Q: How does an antibody grip a site where acidic and basic side chains alternate with a few hydrophobic ones along a set of strands? A charge that suits one neighbour may repel the next. The target is the copper homeostasis periplasmic binding protein CopC from Oxalobacteraceae.

Target sequence: MKTKNIASALALGIGALASAGAHAHAKIEVAEPKANSELAAAPKVISLQFNERLEPAFSKIELFDGKEATIKLPKAAVDKTDPKKMTAQLPSLRAGQYLVRWTAMTRDGHKVKGDYRFKVK

Starting antibody Fv: VH: QVQLVQSGAEVKKPGASVKVSCKASGYNFTLYNMNWVRQAPRQGLEWMGMIDPEDGEKRYAQKFKDRVTMTRDTSTSTVYMELSSLRSEDTAVYYCARSENDYSSYGLQYWGQGTLVTVSS VL: DIVMTQTPLSLSVTPGQPASISCRSSESLYHSVYGQLLYWYLHKPGQPPQLLIYLASNRFSGVPDRFSGSGSGTDFTLKISRVEAEDVGVYYCMQSFDDTPTFGGGTKVEIK

Structure prediction before any mutation:
């Protein structure tokens, strides 16, 4: 539904009707650990929050160490109580640099990718 | 040790096509996007588009979308940019440049040596 | 597209003196997860562009500490504390906030 765009720009003299504001693509809003952070303790979980509901089958979180070697993770879980959030449990991480690569698939089939880094002291 | 090695200079006539290659080495080829940026004589830098080597997903600048095609060959770690219906104003140096995903920290980190394409009758 | 405006168009600098380059964007470049999606590149003659500063203020690997970036929102600055002969070239800012990265028009830095 296209009413999302009209709700912000209603200048028409004719009465407005129901419309929608959903994006075609997911946008990441929160990442834990924070991008470019330096952590005193190794995190146990990666938690990513988006603006739209995620499709679990095609949404994923990958982790790489400072040499770009894959760190095997359990499949990321889309939160049942907040389907805009996905999490991945982490193994014990040693001190070092890490690259998180995320893929967010929305229910309408659009895919967005991103990455960020954090460091464990 | 990251290297992006591009194919050699080309001379083309108006209306022809050119296909420039960019061979990557020294990193995990499918982990990063490949971008194409050009610079016409006495002009600034102009982003043309990018390809994700993992799945072949592409995004093109509006100016080029009807004339550019980007492809990749994961078996040779090579990306290609083909520009069709060449005009004299397409005379430029064409660069491949590696980035992380759409949302990332580093921008265009590593660049190829450039490929001069000259379009003249 | 987000318009990136650089000033000045060129600088002629005595070696050892400071230089400052401004970049303004037509929209805020702030992202809640990534910070300021603004980048600085140096394009030396005969070489490909090289990344200097990422996320407005962070030096990329191997970049001398005489280069520093600052700014937020729509207003950004690159400073060179003491210009050296090897710093000659054209400096570009770039944004990656939206789907279409765009560059500033460039600032040529020369030694006089």

A: The structures and binding outcomes discussed here are all computed, not measured, and numbering runs sequentially along each chain. At the start, acidic residues of heavy-chain CDR-H2 face target R101, K111 and K113. CDR-H1 lies by target F64 and E68, while CDR-H3 and light-chain CDR-L1 meet around target D115.

Q: How does the mutant with Y to F at heavy-chain position 27 stack up against the parent sequence, meaning the best design so far?

A: Roughly level in predicted binding, so it is not kept. Both rings only graze target E68, though neighbouring heavy-chain N28 now rests against that residue. The tyrosine hydroxyl seems to contribute little in this part of CDR-H1.

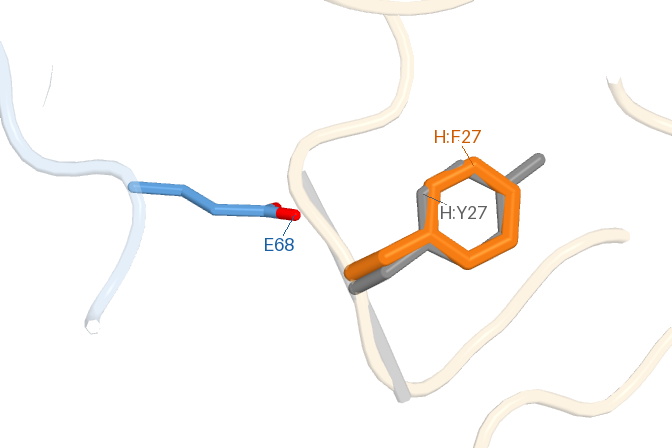
Y to F at heavy-chain position 27 is shown beside target E68, with the old side chain gray, the new one orange and the target blue. Each close-up shows one of several predicted models, with close polar atoms joined by dashes; a bond that most other predictions lack is treated as absent in the text.

Q: Does the mutant with S to A at heavy-chain position 104 bind less well?

A: No, it is predicted to bind just as well, and the parent sequence stays. Either residue makes only marginal contact with target D115 from CDR-H3. Heavy-chain L31 adds a backbone hydrogen bond to target R101, and heavy-chain N101 settles against D115, without evident benefit.

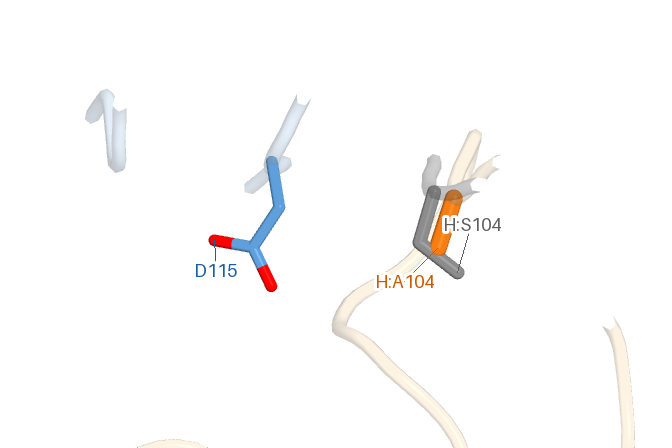
S to A at heavy-chain position 104 is shown with target D115.

Q: Following L to Y at heavy-chain position 31, how does the antibody compare?

A: It is expected to bind comparably, so leucine remains. Leucine lies against target F64, E68 and R101. Tyrosine keeps F64 and R101 and bonds to R101 through its backbone. However, heavy-chain N28 and T30 lose hydrogen bonds, and heavy-chain E54 loses its salt bridge to target R101. The gains and losses may cancel.

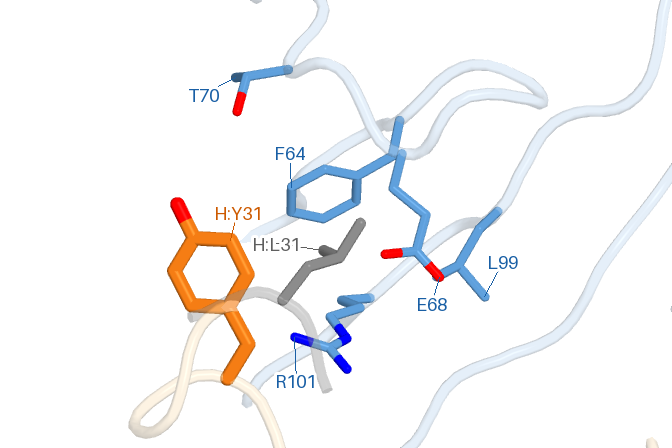
L to Y at heavy-chain position 31 is shown among target F64, E68, L99 and R101.

Q: Will D to K at heavy-chain position 102 let the antibody engage the target more strongly?

A: Yes, more strongly in the prediction, and this becomes the parent sequence. Both side chains merely brush target K113, and the only new contact is between heavy-chain N28 and target E68, so the contacts explain little. Removing a negative charge from a loop that runs beside target D115 may help.

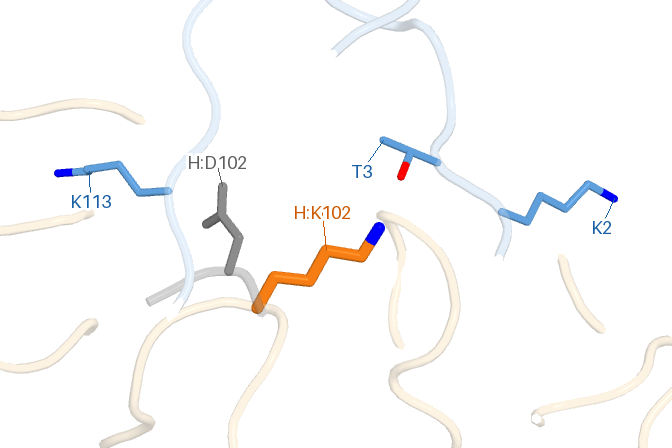
D to K at heavy-chain position 102 is shown with target K2, T3 and K113.

Q: Would L to T at light-chain position 55 be a gain or a loss for binding?

A: Neither one, as modelled, and it is set aside. This CDR-L2 position hardly reaches target N36 with either residue, which probably explains why a smaller, more polar side chain makes no clear difference.

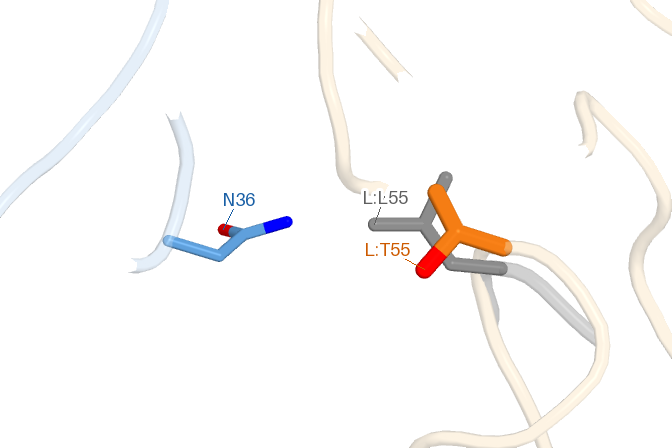
L to T at light-chain position 55 is shown near target N36.

Q: Does D to Y at heavy-chain position 55 weaken binding?

A: Yes, it is predicted to, so aspartate stays. Its carboxylate forms salt bridges with both target K111 and K113. Neutral tyrosine forms neither and only skims target K60, while heavy-chain Y32 also loses a hydrogen bond to target R117. The lysine pair appears to need an acidic partner here.

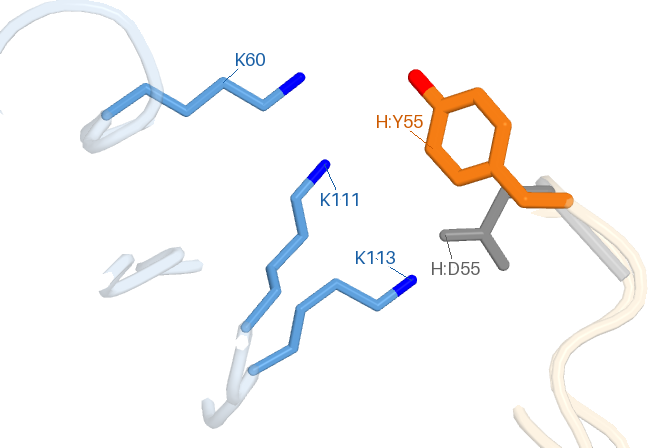
D to Y at heavy-chain position 55 is shown with target K60, K111 and K113.

Q: Where does S to D at light-chain position 32 stand against the parent sequence?

A: About level in computed binding, and serine is retained. Serine hydrogen-bonds to the backbone of target E29, whereas aspartate scarcely meets that residue. Heavy-chain L31 also comes off target R101. Neither contact seems decisive.

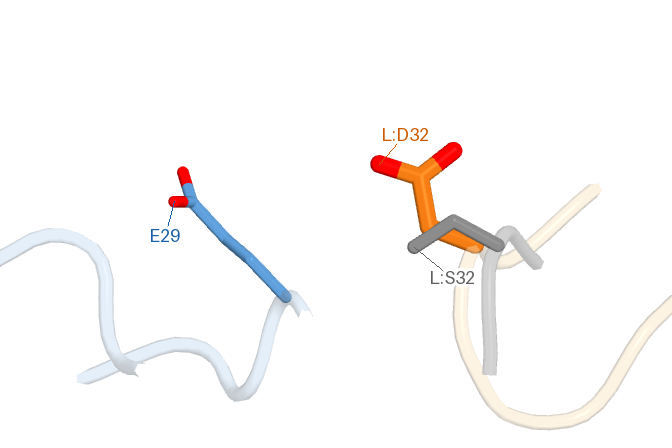
S to D at light-chain position 32 is shown beside target E29.

Q: Does the mutant with Y to R at light-chain position 34 bind less well than the parent sequence?

A: Yes, far less well by prediction, and it is dropped. This CDR-L1 tyrosine hydrogen-bonds to target W102 and the backbone of D115, and lies against D115 and Y116. Arginine finds no lasting contact, and heavy-chain Y103 loses its backbone pairing with target D115. A rigid ring tipped with a hydroxyl apparently fits where a flexible cation does not, even with an acid nearby.

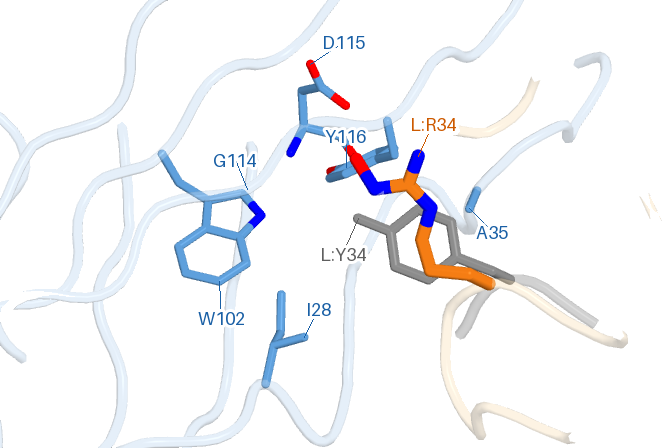
Y to R at light-chain position 34 is shown among target W102, G114, D115 and Y116.

Q: After N to R at heavy-chain position 101, how does binding compare?

A: The mutant is predicted to bind better and becomes the parent sequence, with heavy-chain K102 carried along. Asparagine lies along target K113, G114 and D115, bonding to D115 through both side chain and backbone. Arginine gives up the side-chain bond, keeps the backbone one and reaches the backbone of target W102. That new hydrogen bond plausibly outweighs having the positive charges of target R101 and K113 close by.

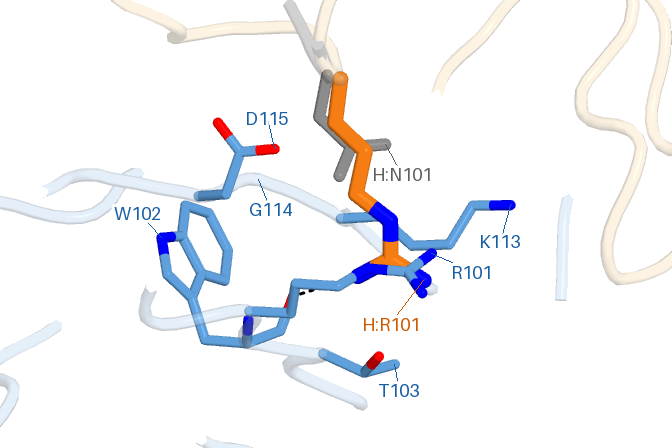
N to R at heavy-chain position 101 is shown with target R101, W102, K113, G114 and D115.

Q: Will R to W at heavy-chain position 101 make the antibody bind more strongly?

A: No, less strongly according to the prediction, so arginine stays. Tryptophan rests on target R101, K113 and G114 and keeps the backbone bond to D115, but the bond to W102 disappears. Since removing the like charge does not compensate, arginine's long polar reach is probably what matters.

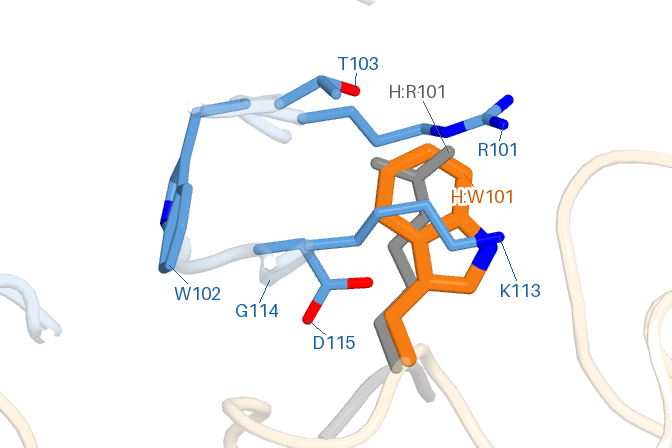
R to W at heavy-chain position 101 is shown with target R101, W102, K113, G114 and D115.

Q: Would K to P at heavy-chain position 102 be a gain or a loss?

A: Neither, in predicted binding, and lysine is kept. Both residues sit at the fringe of target K113, G114 and D115. Elsewhere contacts are traded: heavy-chain T30 and L31 gain backbone bonds to target R101, for example, while heavy-chain Y103 leaves target W102. Proline's equal showing suggests that lysine's positive charge is dispensable.

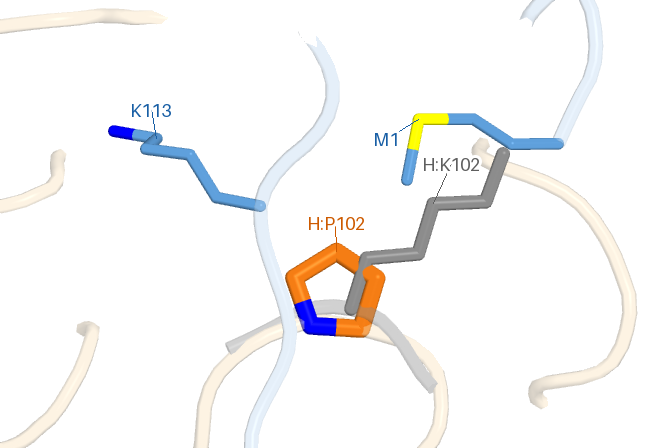
K to P at heavy-chain position 102 is shown with target M1 and K113.

Q: Does K to S at heavy-chain position 102 weaken binding?

A: No, the substitution is predicted to strengthen it and enters the parent sequence. Where lysine made only glancing contact, serine forms two hydrogen bonds with target D115, one through its own backbone and one to the target's. Heavy-chain R101 also closes onto D115, although heavy-chain Y103 leaves target W102 and V112. A small polar residue seems to let the loop fit snugly against this strand.

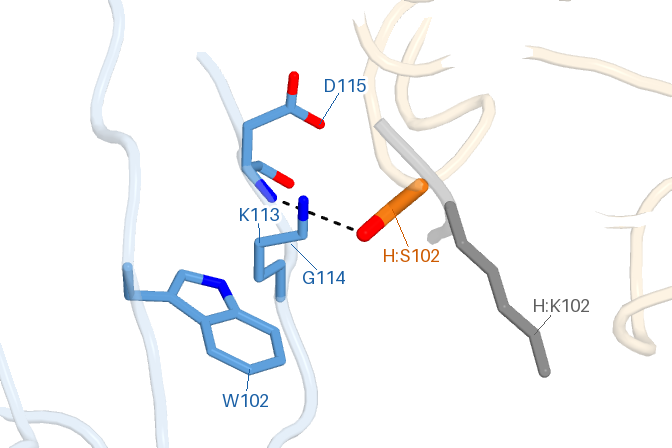
K to S at heavy-chain position 102 is shown with target W102, K113, G114 and D115.

Q: How does S to Y at heavy-chain position 102 stack up against that parent sequence?

A: Behind it in predicted binding, so serine remains. Tyrosine loses both bonds to target D115 and only grazes K113. Heavy-chain Y103 returns to target W102 and V112, but that is evidently not enough. The ring may be too bulky for the close approach serine makes.

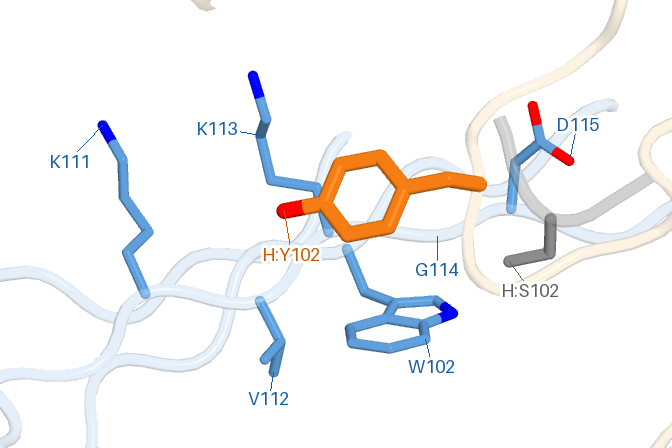
S to Y at heavy-chain position 102 is shown with target W102, V112, K113 and D115.

Q: Does the mutant with V to S at light-chain position 33 bind less well?

A: Yes, it is expected to bind less well, and valine stays. Valine nestles against target I28, E29 and V30. Serine instead contacts V30 and A31 and bonds to the backbones of A31 and A35. The antibody shifts on the target, and heavy-chain S102 loses its backbone bond to target D115. Valine's nonpolar contact may hold the alignment that CDR-H3 needs.

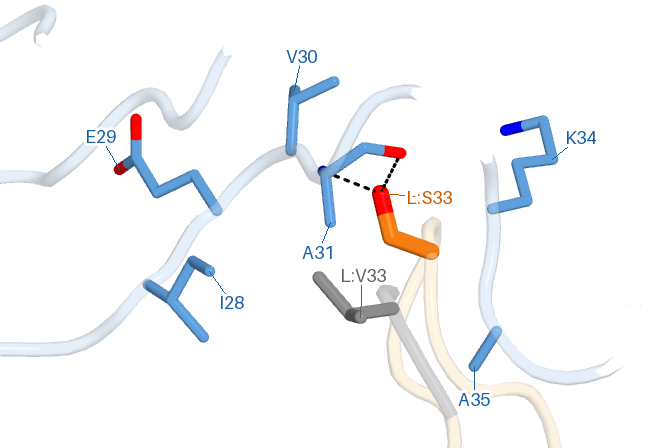
V to S at light-chain position 33 is shown with target I28, E29, V30, A31 and A35.

Q: Which design comes out best overall?

A: The one carrying N to R at heavy-chain position 101 and D to S at heavy-chain position 102, the latter reached by way of lysine. It is predicted to bind far better than the starting antibody, and its interface is modelled with confidence.

Final sequence: VH: QVQLVQSGAEVKKPGASVKVSCKASGYNFTLYNMNWVRQAPRQGLEWMGMIDPEDGEKRYAQKFKDRVTMTRDTSTSTVYMELSSLRSEDTAVYYCARSERSYSSYGLQYWGQGTLVTVSS VL: DIVMTQTPLSLSVTPGQPASISCRSSESLYHSVYGQLLYWYLHKPGQPPQLLIYLASNRFSGVPDRFSGSGSGTDFTLKISRVEAEDVGVYYCMQSFDDTPTFGGGTKVEIK

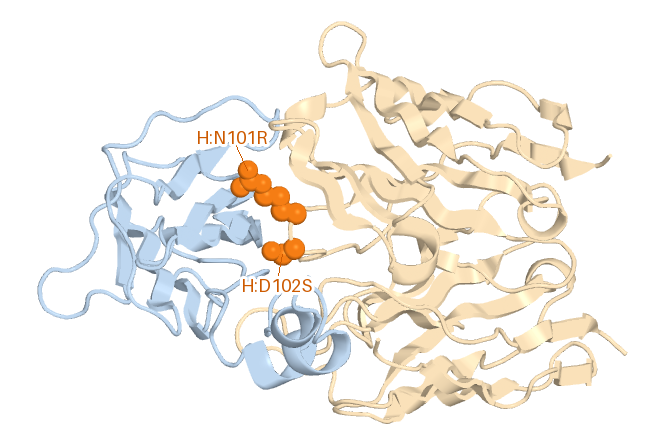
The whole final complex is shown with the target pale blue, the antibody pale orange, and the substituted heavy-chain R101 and S102 side chains as orange spheres.

Q: What does this target want from a binder?

A: The predictions favor hydrogen bonds to target D115 and the backbone nearby. They come from a long polar side chain, arginine, at heavy-chain position 101, a small polar serine at heavy-chain position 102, and tyrosine at light-chain position 34. Around these, the predictions favor an acid at heavy-chain position 55 facing target K111 and K113, and nonpolar valine at light-chain position 33 against target I28 to V30.

They disfavor large aromatics in place of that arginine or serine, tyrosine in place of that acid, serine in place of that valine, and above all arginine at light-chain position 34. Heavy-chain positions 27, 31 and 104 and light-chain positions 32 and 55 tolerate the one substitution modelled at each. Heavy-chain S104 does bond to target D115 in the final design, however, so its tolerance may not carry over.